# Substitutions in a minibinder against a Winkia barstar domain protein

The binder covered a largely helical surface of a barstar (barnase inhibitor) domain-containing protein from Winkia, where nonpolar side chains lay among many acidic ones. The target sequence may represent a single domain of that protein.

Target sequence: MDIISRQFFPHLEGRVVENIWPYLTGEYQKIVNFDASVGEFWDAMGSALEGASVAGYRVPEELLKAVEEECDDLSYAPDSIDRWIATRFLDKIRAFDDVPASVS

Starting binder, 74 residues: DDDDDRRRLRRNAREVRERIGRRARRLRVLLRASRRSGGGLDDDARVIAIFLIRKIIRLIGFYIYLARKARRAR

Structure prediction before any mutation:
Amino acid sequence: MDIISRQFFPHLEGRVVENIWPYLTGEYQKIVNFDASVGEFWDAMGSALEGASVAGYRVPEELLKAVEEECDDLSYAPDSIDRWIATRFLDKIRAFDDVPASVS
Amino acid sequence: DDDDDRRRLRRNAREVRERIGRRARRLRVLLRASRRSGGGLDDDARVIAIFLIRKIIRLIGFYIYLARKARRAR
């Protein structure tokens, strides 16, 4: 299954979703694509991060830091919904052991 | 100060309520389209509907948290 509307993703959201995509279940891929189909790319990234947390996938630290930096750059307050969407699974993801690079 | 915190929390709660409304609208559109086809929800639509319901429930919980926090800030 391909990522819908990939060319319209903002740079960060696109990088995060592409990185996680191979590790998502088909169900999470469908919801990420639904969010993208209605133009909600921040929510699509949040759904991908949730899917990574469910899959036990350790997202590369540079991407997790980039997500936090984007929240700071956009001045999201600590209890705003957009920061909550982006960051609620990051601690769980960081706790996973590193995945061997490219499964080998 | 407390007044700034209260204003921020109220603004954040409004945003959560608006987000709930958008997701509920998308759920209604999905369910209406399934009714018109006469076959009920197909597998893809069922997956999406379940996730929308879960997102709405989580957002309601977040709204309640923000509302409680705003009352305590007084």
């Amino acid at each position: 299954m391909d990522i819908i509307s990939r060319q319209f993703f903002p740079h960060l959201e696109g990088r995060v979703v592409e990185n996680i995509w191979p590790y998502l279940t088909g169900e999470y891929q469908k919801i990420v694509n639904f969010d993208a189909s209605v133009g909600e790319f921040w929510d699509a990234m949040g759904s991908a991060l949730e899917g990574a947390s469910v899959a036990g996938y350790r997202v590369p630290e540079e991407l997790l830091k980039a997500v936090e930096e984007e929240c700071d750059d956009l001045s999201y307050a600590p209890d705003s919904i957009d920061r909550w969407i982006a960051t609620r699974f990051l601690d769980k993801i960081r706790a996973f052991d590193d995945v061997p690079a490219s499964v080998s | 100060d407390d007044d700034d915190d209260r204003r921020r929390l109220r603004r954040n709660a409004r945003e959560v309520r608006e987000r709930i409304g958008r997701r509920a609208r998308r759920l209604r559109v999905l369910l209406r389209a399934s009714r018109r086809s006469g076959g009920g929800l197909d597998d893809d639509a069922r997956v999406i509907a379940i996730f929308l319901i879960r997102k709405i429930i989580r957002l309601i919980g977040f709204y309640i948290y923000l509302a409680r926090k705003a009352r305590r800030a007084r």

All structures and outcomes here were computed, and no affinity was measured. Each candidate carried one substitution and was compared with the template, the best design up to that point. The binder met the target through its first and second helices.

## Candidate 1: R26Y

Introduced into the starting binder, R26Y was a predicted improvement for binding. Arg26, in the first helix, had rested against target Phe34 and Val38 and formed a salt bridge with Glu40. Tyrosine kept the nonpolar contacts, lay against Glu40 and hydrogen-bonded to it. A ring with a polar tip probably suited this boundary between greasy and acidic surface. R26Y entered the template.

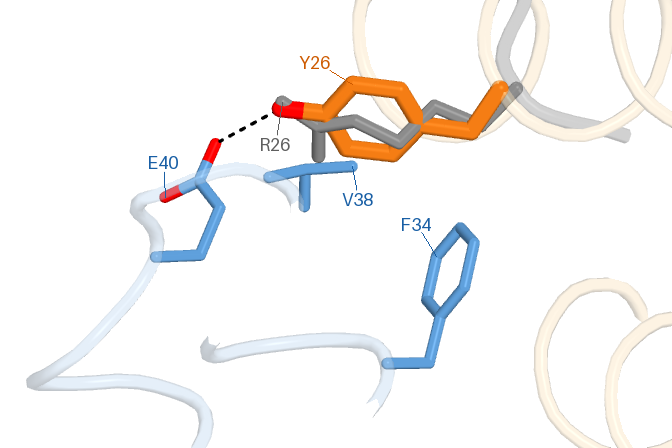
R26Y beside target Phe34, Val38 and Glu40, with the old side chain gray, the new one orange and target residues blue. These views use one predicted model apiece and draw its polar contacts as dashes; only those that persist from model to model count as bonds in the text.

## Candidate 2: N12S

Once N12S was in the sequence, predicted affinity was about the same. Asn12, in the first helix, had hydrogen-bonded to target Asp79 and touched Ser80, while the shorter serine only grazed these loop residues. The asparagine's contacts apparently contributed little. The template kept Asn12.

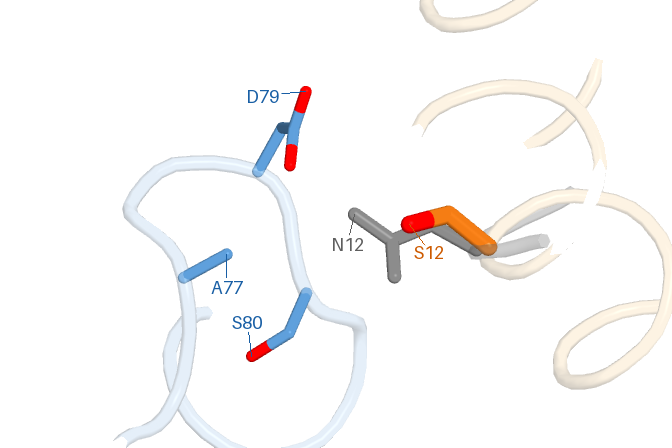
N12S near target Ala77, Asp79 and Ser80.

## Candidate 3: L52R

The L52R variant was modelled as a far weaker binder than the template. Leu52, in the second helix, had leaned on target Phe34. With arginine the binder could not be placed reliably, so the new contacts were unknown. A long, charged side chain was plausibly a poor substitute for leucine's fit against the ring. Leu52 stayed.

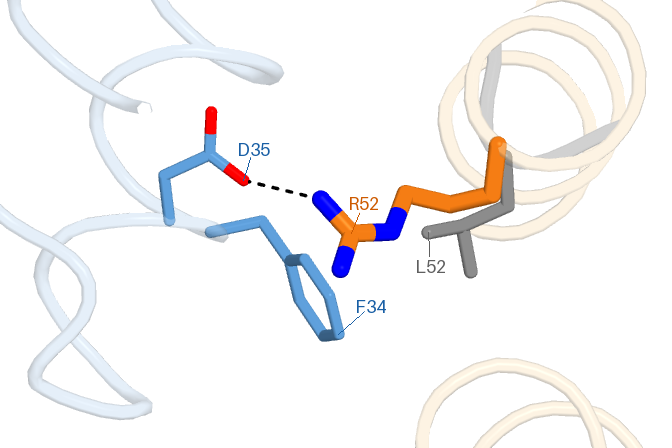
L52R with target Phe34 and Asp35.

## Candidate 4: Y26F

Introduced into the binder, Y26F gave a predicted affinity that was severely compromised. Phenylalanine still touched target Phe34, Val38 and Glu40, but had no hydroxyl to hydrogen-bond with Glu40. Binder Leu9 also lost contact with target Asp79. Since the substitution removed only the hydroxyl, that group appeared central to tyrosine's advantage, and Tyr26 was retained.

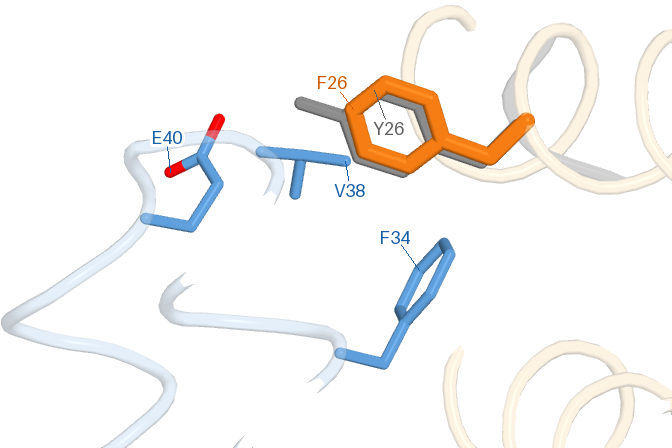
Y26F next to target Phe34, Val38 and Glu40.

## Candidate 5: L52V

L52V was a large setback for predicted binding. Valine remained nonpolar but hardly reached target Phe34, which leucine had contacted well. Together with the arginine result, this suggested that position 52 needed both nonpolar character and enough length to meet the ring. The template was unchanged.

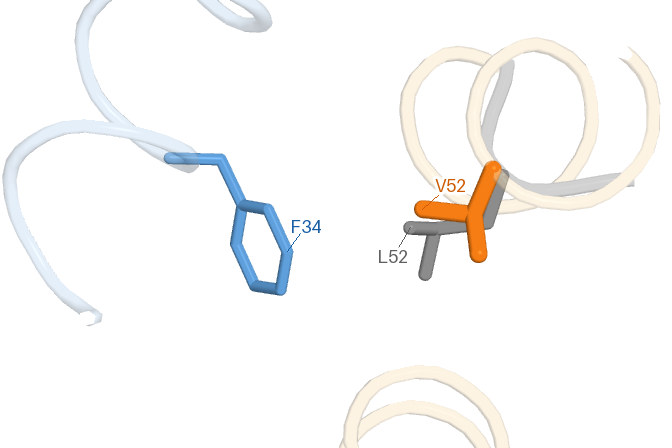
L52V opposite target Phe34.

## Candidate 6: R19I

With R19I in the sequence, computed affinity was lower. Arg19, in the first helix, had formed salt bridges with target Asp43 and Asp82 while touching Ile81. Isoleucine preserved only the Ile81 contact. Leaving the aspartates without this positive partner was the likely cost, and the substitution was dropped.

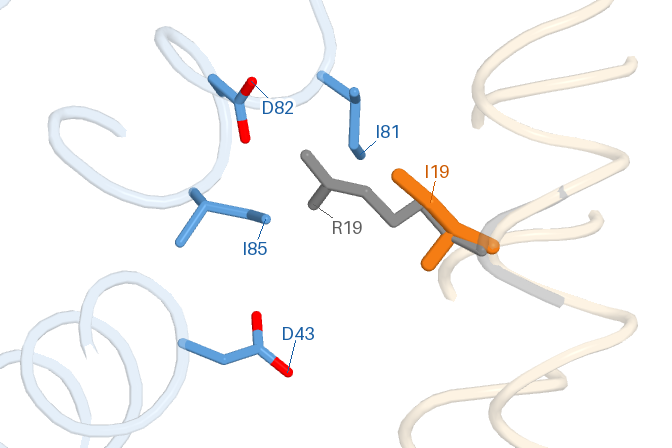
R19I among target Asp43, Ile81, Asp82 and Ile85.

## Candidate 7: F62V

The F62V variant was predicted to bind more weakly than the template. Phe62, in the second helix, had spread across target Ser80, Ile81 and Trp84, whereas valine just brushed Ile81. Elsewhere, binder Arg58 gained contact with target Trp84, and binder Leu9 left target Asp79. The small side chain probably left too much of this patch uncovered, so Phe62 remained.

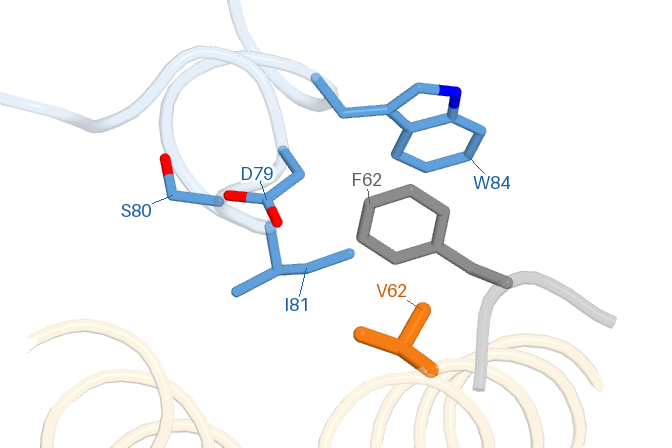
F62V with target Asp79, Ser80, Ile81 and Trp84.

## Candidate 8: F51R

F51R gave a modelled affinity that was sharply reduced. Phe51, in the second helix, had lain against target Glu27, Tyr28 and Ile31. The arginine variant yielded no trustworthy binding arrangement. Although an acidic residue was nearby, a flexible cation apparently could not replace the ring beside Ile31. The candidate was set aside.

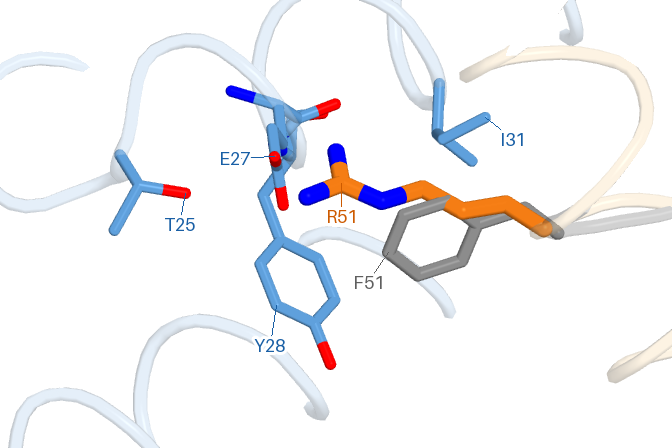
F51R laid onto the earlier design's pose, with target Thr25, Glu27, Tyr28 and Ile31.

## Candidate 9: I48W

Introduced into the template, I48W was a major setback for expected binding. Ile48, in the second helix, had sat against target Phe34, and with tryptophan the docking became uncertain. The bulky indole may not have fitted where a compact, branched side chain did, though no dependable structure showed this. Ile48 was kept.

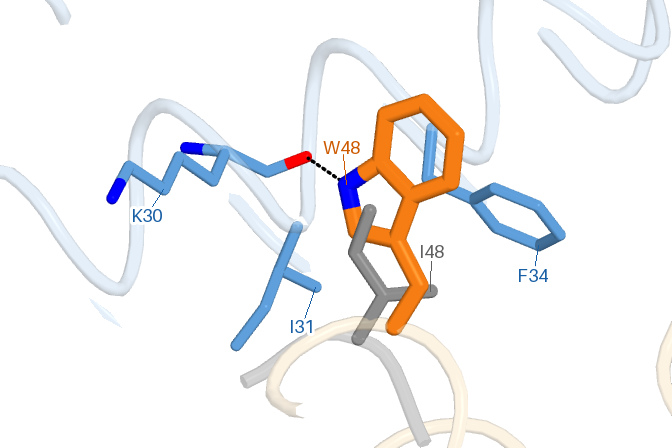
I48W near target Lys30, Ile31 and Phe34.

## Candidate 10: I48M

Once I48M was in place, predicted affinity was much lower. Methionine is nonpolar and near isoleucine in size, yet this complex was also too uncertain to show what became of the contact with target Phe34. Bulk alone therefore could not explain both results at position 48, and isoleucine's branched shape may have mattered. The template did not change.

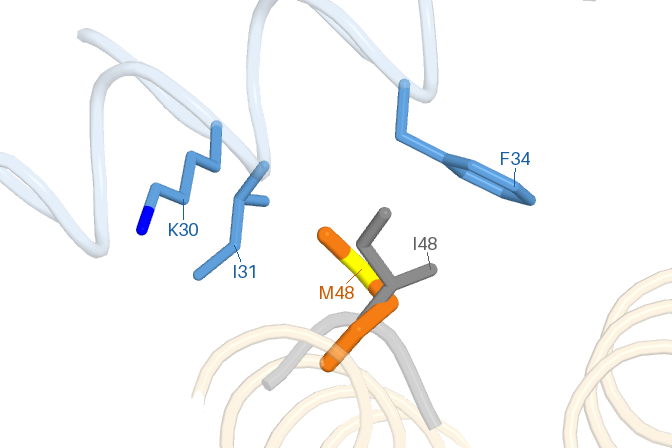
I48M beside target Lys30, Ile31 and Phe34.

## Candidate 11: L59F

The L59F variant was computed to be a much weaker binder than the template. Leu59, in the second helix, had nestled against target Ile81. Phenylalanine left the binder without a convincing placement. A larger, rigid ring may have crowded this part of the interface, but no contacts were available to confirm it. Leu59 stayed.

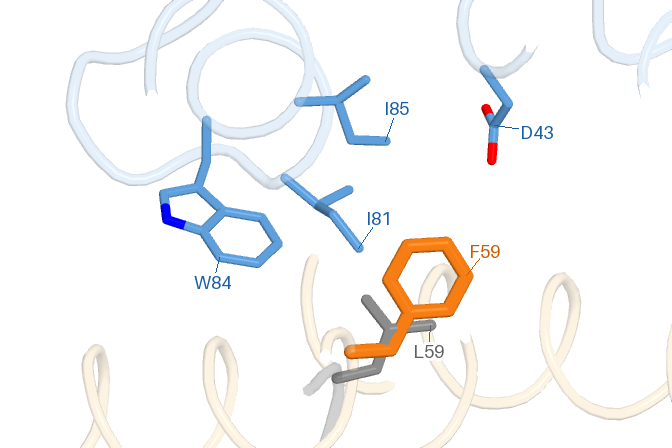
L59F among target Asp43, Ile81, Trp84 and Ile85.

## Candidate 12: F51Y

Introduced into the binder, F51Y gave a predicted affinity that was greatly improved. Tyrosine kept the contact with target Ile31 but exchanged Glu27 and Tyr28 for Asp35, to which it hydrogen-bonded. Binder Val47 gained contact with target Ile31, while binder Lys55 gave up its salt bridge to target Asp35 and its hydrogen bond to Ser47.

Unlike arginine, tyrosine preserved the ring while adding a donor. As at position 26, that combination seemed to suit a nonpolar patch bordered by a carboxylate. F51Y joined R26Y in the template.

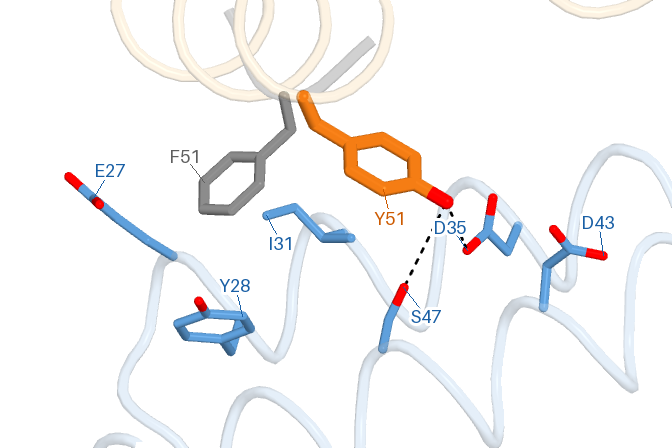
F51Y with target Glu27, Tyr28, Ile31, Asp35, Asp43 and Ser47.

## Candidate 13: R19K

R19K was an improvement for modelled binding. Lysine retained arginine's salt bridges with target Asp43 and Asp82 and its contact with Ile81, and also reached Ile85. Binder Arg8 came against target Ala77 and binder Asn12 hydrogen-bonded to the backbone of target Asp79, although binder Leu9 lost touch with that aspartate. Lysine supplied the charge that isoleucine had lacked, and its slimmer tip perhaps fitted better than arginine's. R19K was carried forward.

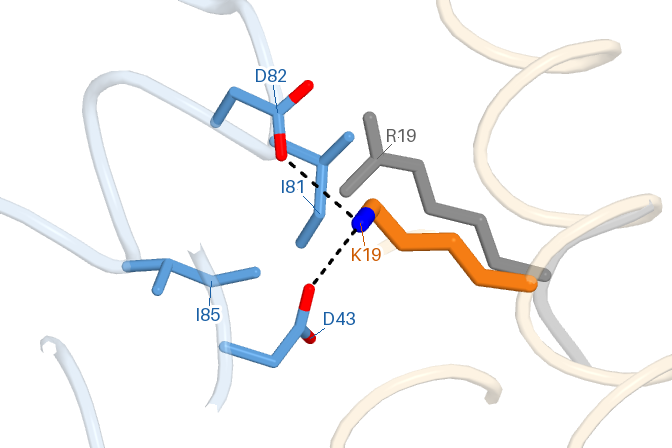
R19K near target Asp43, Ile81, Asp82 and Ile85.

## Candidate 14: V16A

With V16A in the sequence, expected affinity was lower. Val16, in the first helix, had touched target Ile81, but alanine made no lasting contact with the target. Binder Asn12 also lost its hydrogen bond to the backbone of target Asp79. A lone methyl group was probably too short to help enclose Ile81, and Val16 was retained.

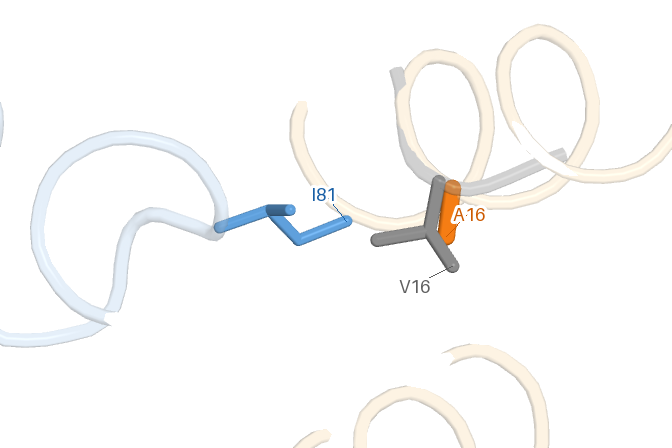
V16A opposite target Ile81.

## Candidate 15: Y26L

The Y26L variant was predicted to be a far weaker binder than the template. Leucine still met target Phe34 and Val38 but lost all contact with Glu40. Nearby charges changed partners: binder Lys19 moved from target Asp82 to Glu40, and binder Arg23 from target Glu40 to Asp35. Like phenylalanine, leucine offered Glu40 no polar group, which arginine and tyrosine both had, and this probably explained the loss. Tyr26 remained.

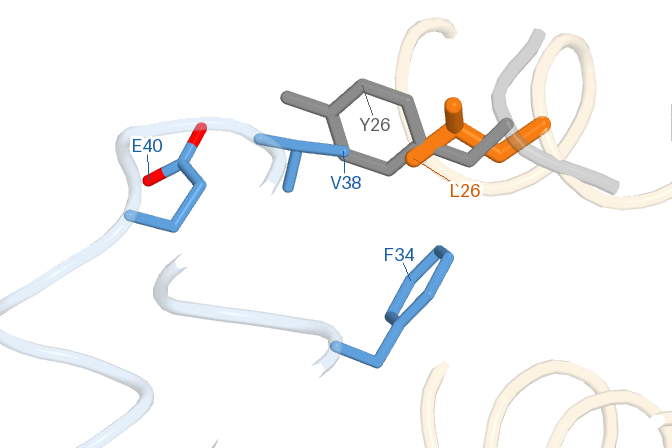
Y26L beside target Phe34, Val38 and Glu40.

## Candidate 16: V47I

V47I gave a computed affinity that was essentially conserved. At this position in the second helix, valine and isoleucine both rested on target Glu27 and Ile31. The extra carbon seemed to be tolerated without finding a new partner. The template kept Val47.

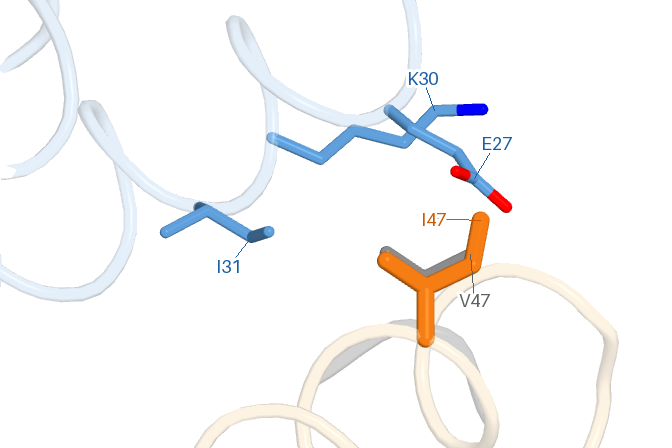
V47I with target Glu27, Lys30 and Ile31.

## Candidate 17: R23K

Introduced into this binder, R23K was a predicted setback for binding. Arg23, in the first helix, had lain along target Glu40 and formed salt bridges with Glu40 and Asp43. Lysine kept the bridges but not the close packing. Binder Arg58 gained contact with target Trp84, and binder Asn12 lost its bond to the backbone of target Asp79. Charge alone seemed insufficient here, perhaps because arginine's flat guanidinium covered Glu40 better. Arg23 stayed.

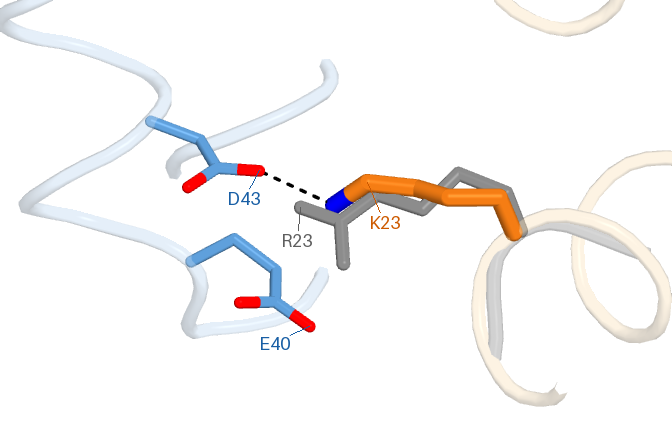
R23K facing target Glu40 and Asp43.

## Candidate 18: R23E

Once R23E was in the sequence, modelled affinity was lower. Glutamate replaced the salt bridges with a negative charge close to target Glu40 and Asp43, and binder Asn12 lost its hydrogen bonds to target Asp79. New contacts formed from binder Tyr51, Lys55 and Arg58 to target Ser47, Asp35 and Trp84, respectively. These may have cushioned the repulsion, since the loss was comparable to that with lysine. The substitution was not kept.

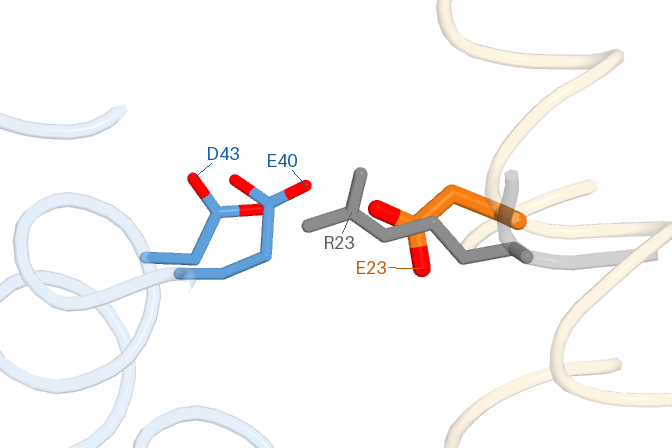
R23E near target Glu40 and Asp43.

## The final design and what the target favored

The best design was candidate 13, carrying R19K+R26Y+F51Y. It was predicted to bind far better than the starting binder, with a confidently modelled interface.

Final sequence: DDDDDRRRLRRNAREVREKIGRRARYLRVLLRASRRSGGGLDDDARVIAIYLIRKIIRLIGFYIYLARKARRAR

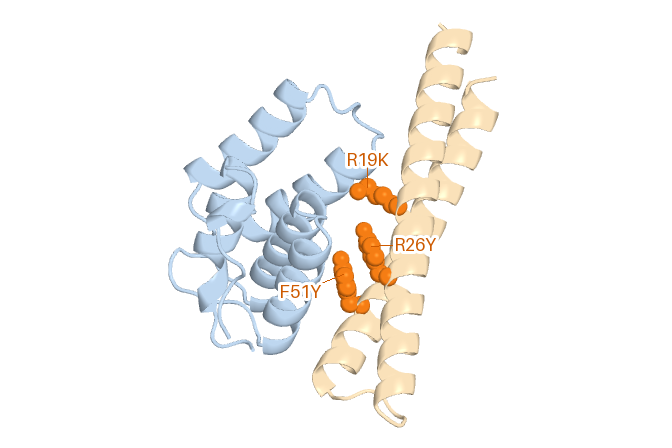
The final complex, with the target pale blue, the binder pale orange and the side chains that differ from the start as orange spheres.

The predictions favored tyrosine at binder positions 26 and 51, where a ring covered nonpolar surface and a hydroxyl reached target Glu40 or Asp35. They also favored closely fitted nonpolar residues: Ile48 and Leu52 against target Phe34, Val16 and Leu59 against target Ile81, and Phe62 across target Ile81 and Trp84. Facing target Glu40, Asp43 and Asp82, positive charge was preferred, specifically lysine at binder position 19 and arginine at 23. Positions 12 and 47 tolerated the conservative substitutions tried.

The models argued against purely nonpolar residues at 19 or 26, an acid at 23, and arginine at 51 or 52. They also disfavored shrinking 16, 52 or 62, enlarging 59, and reshaping 48, even when the replacement was still nonpolar.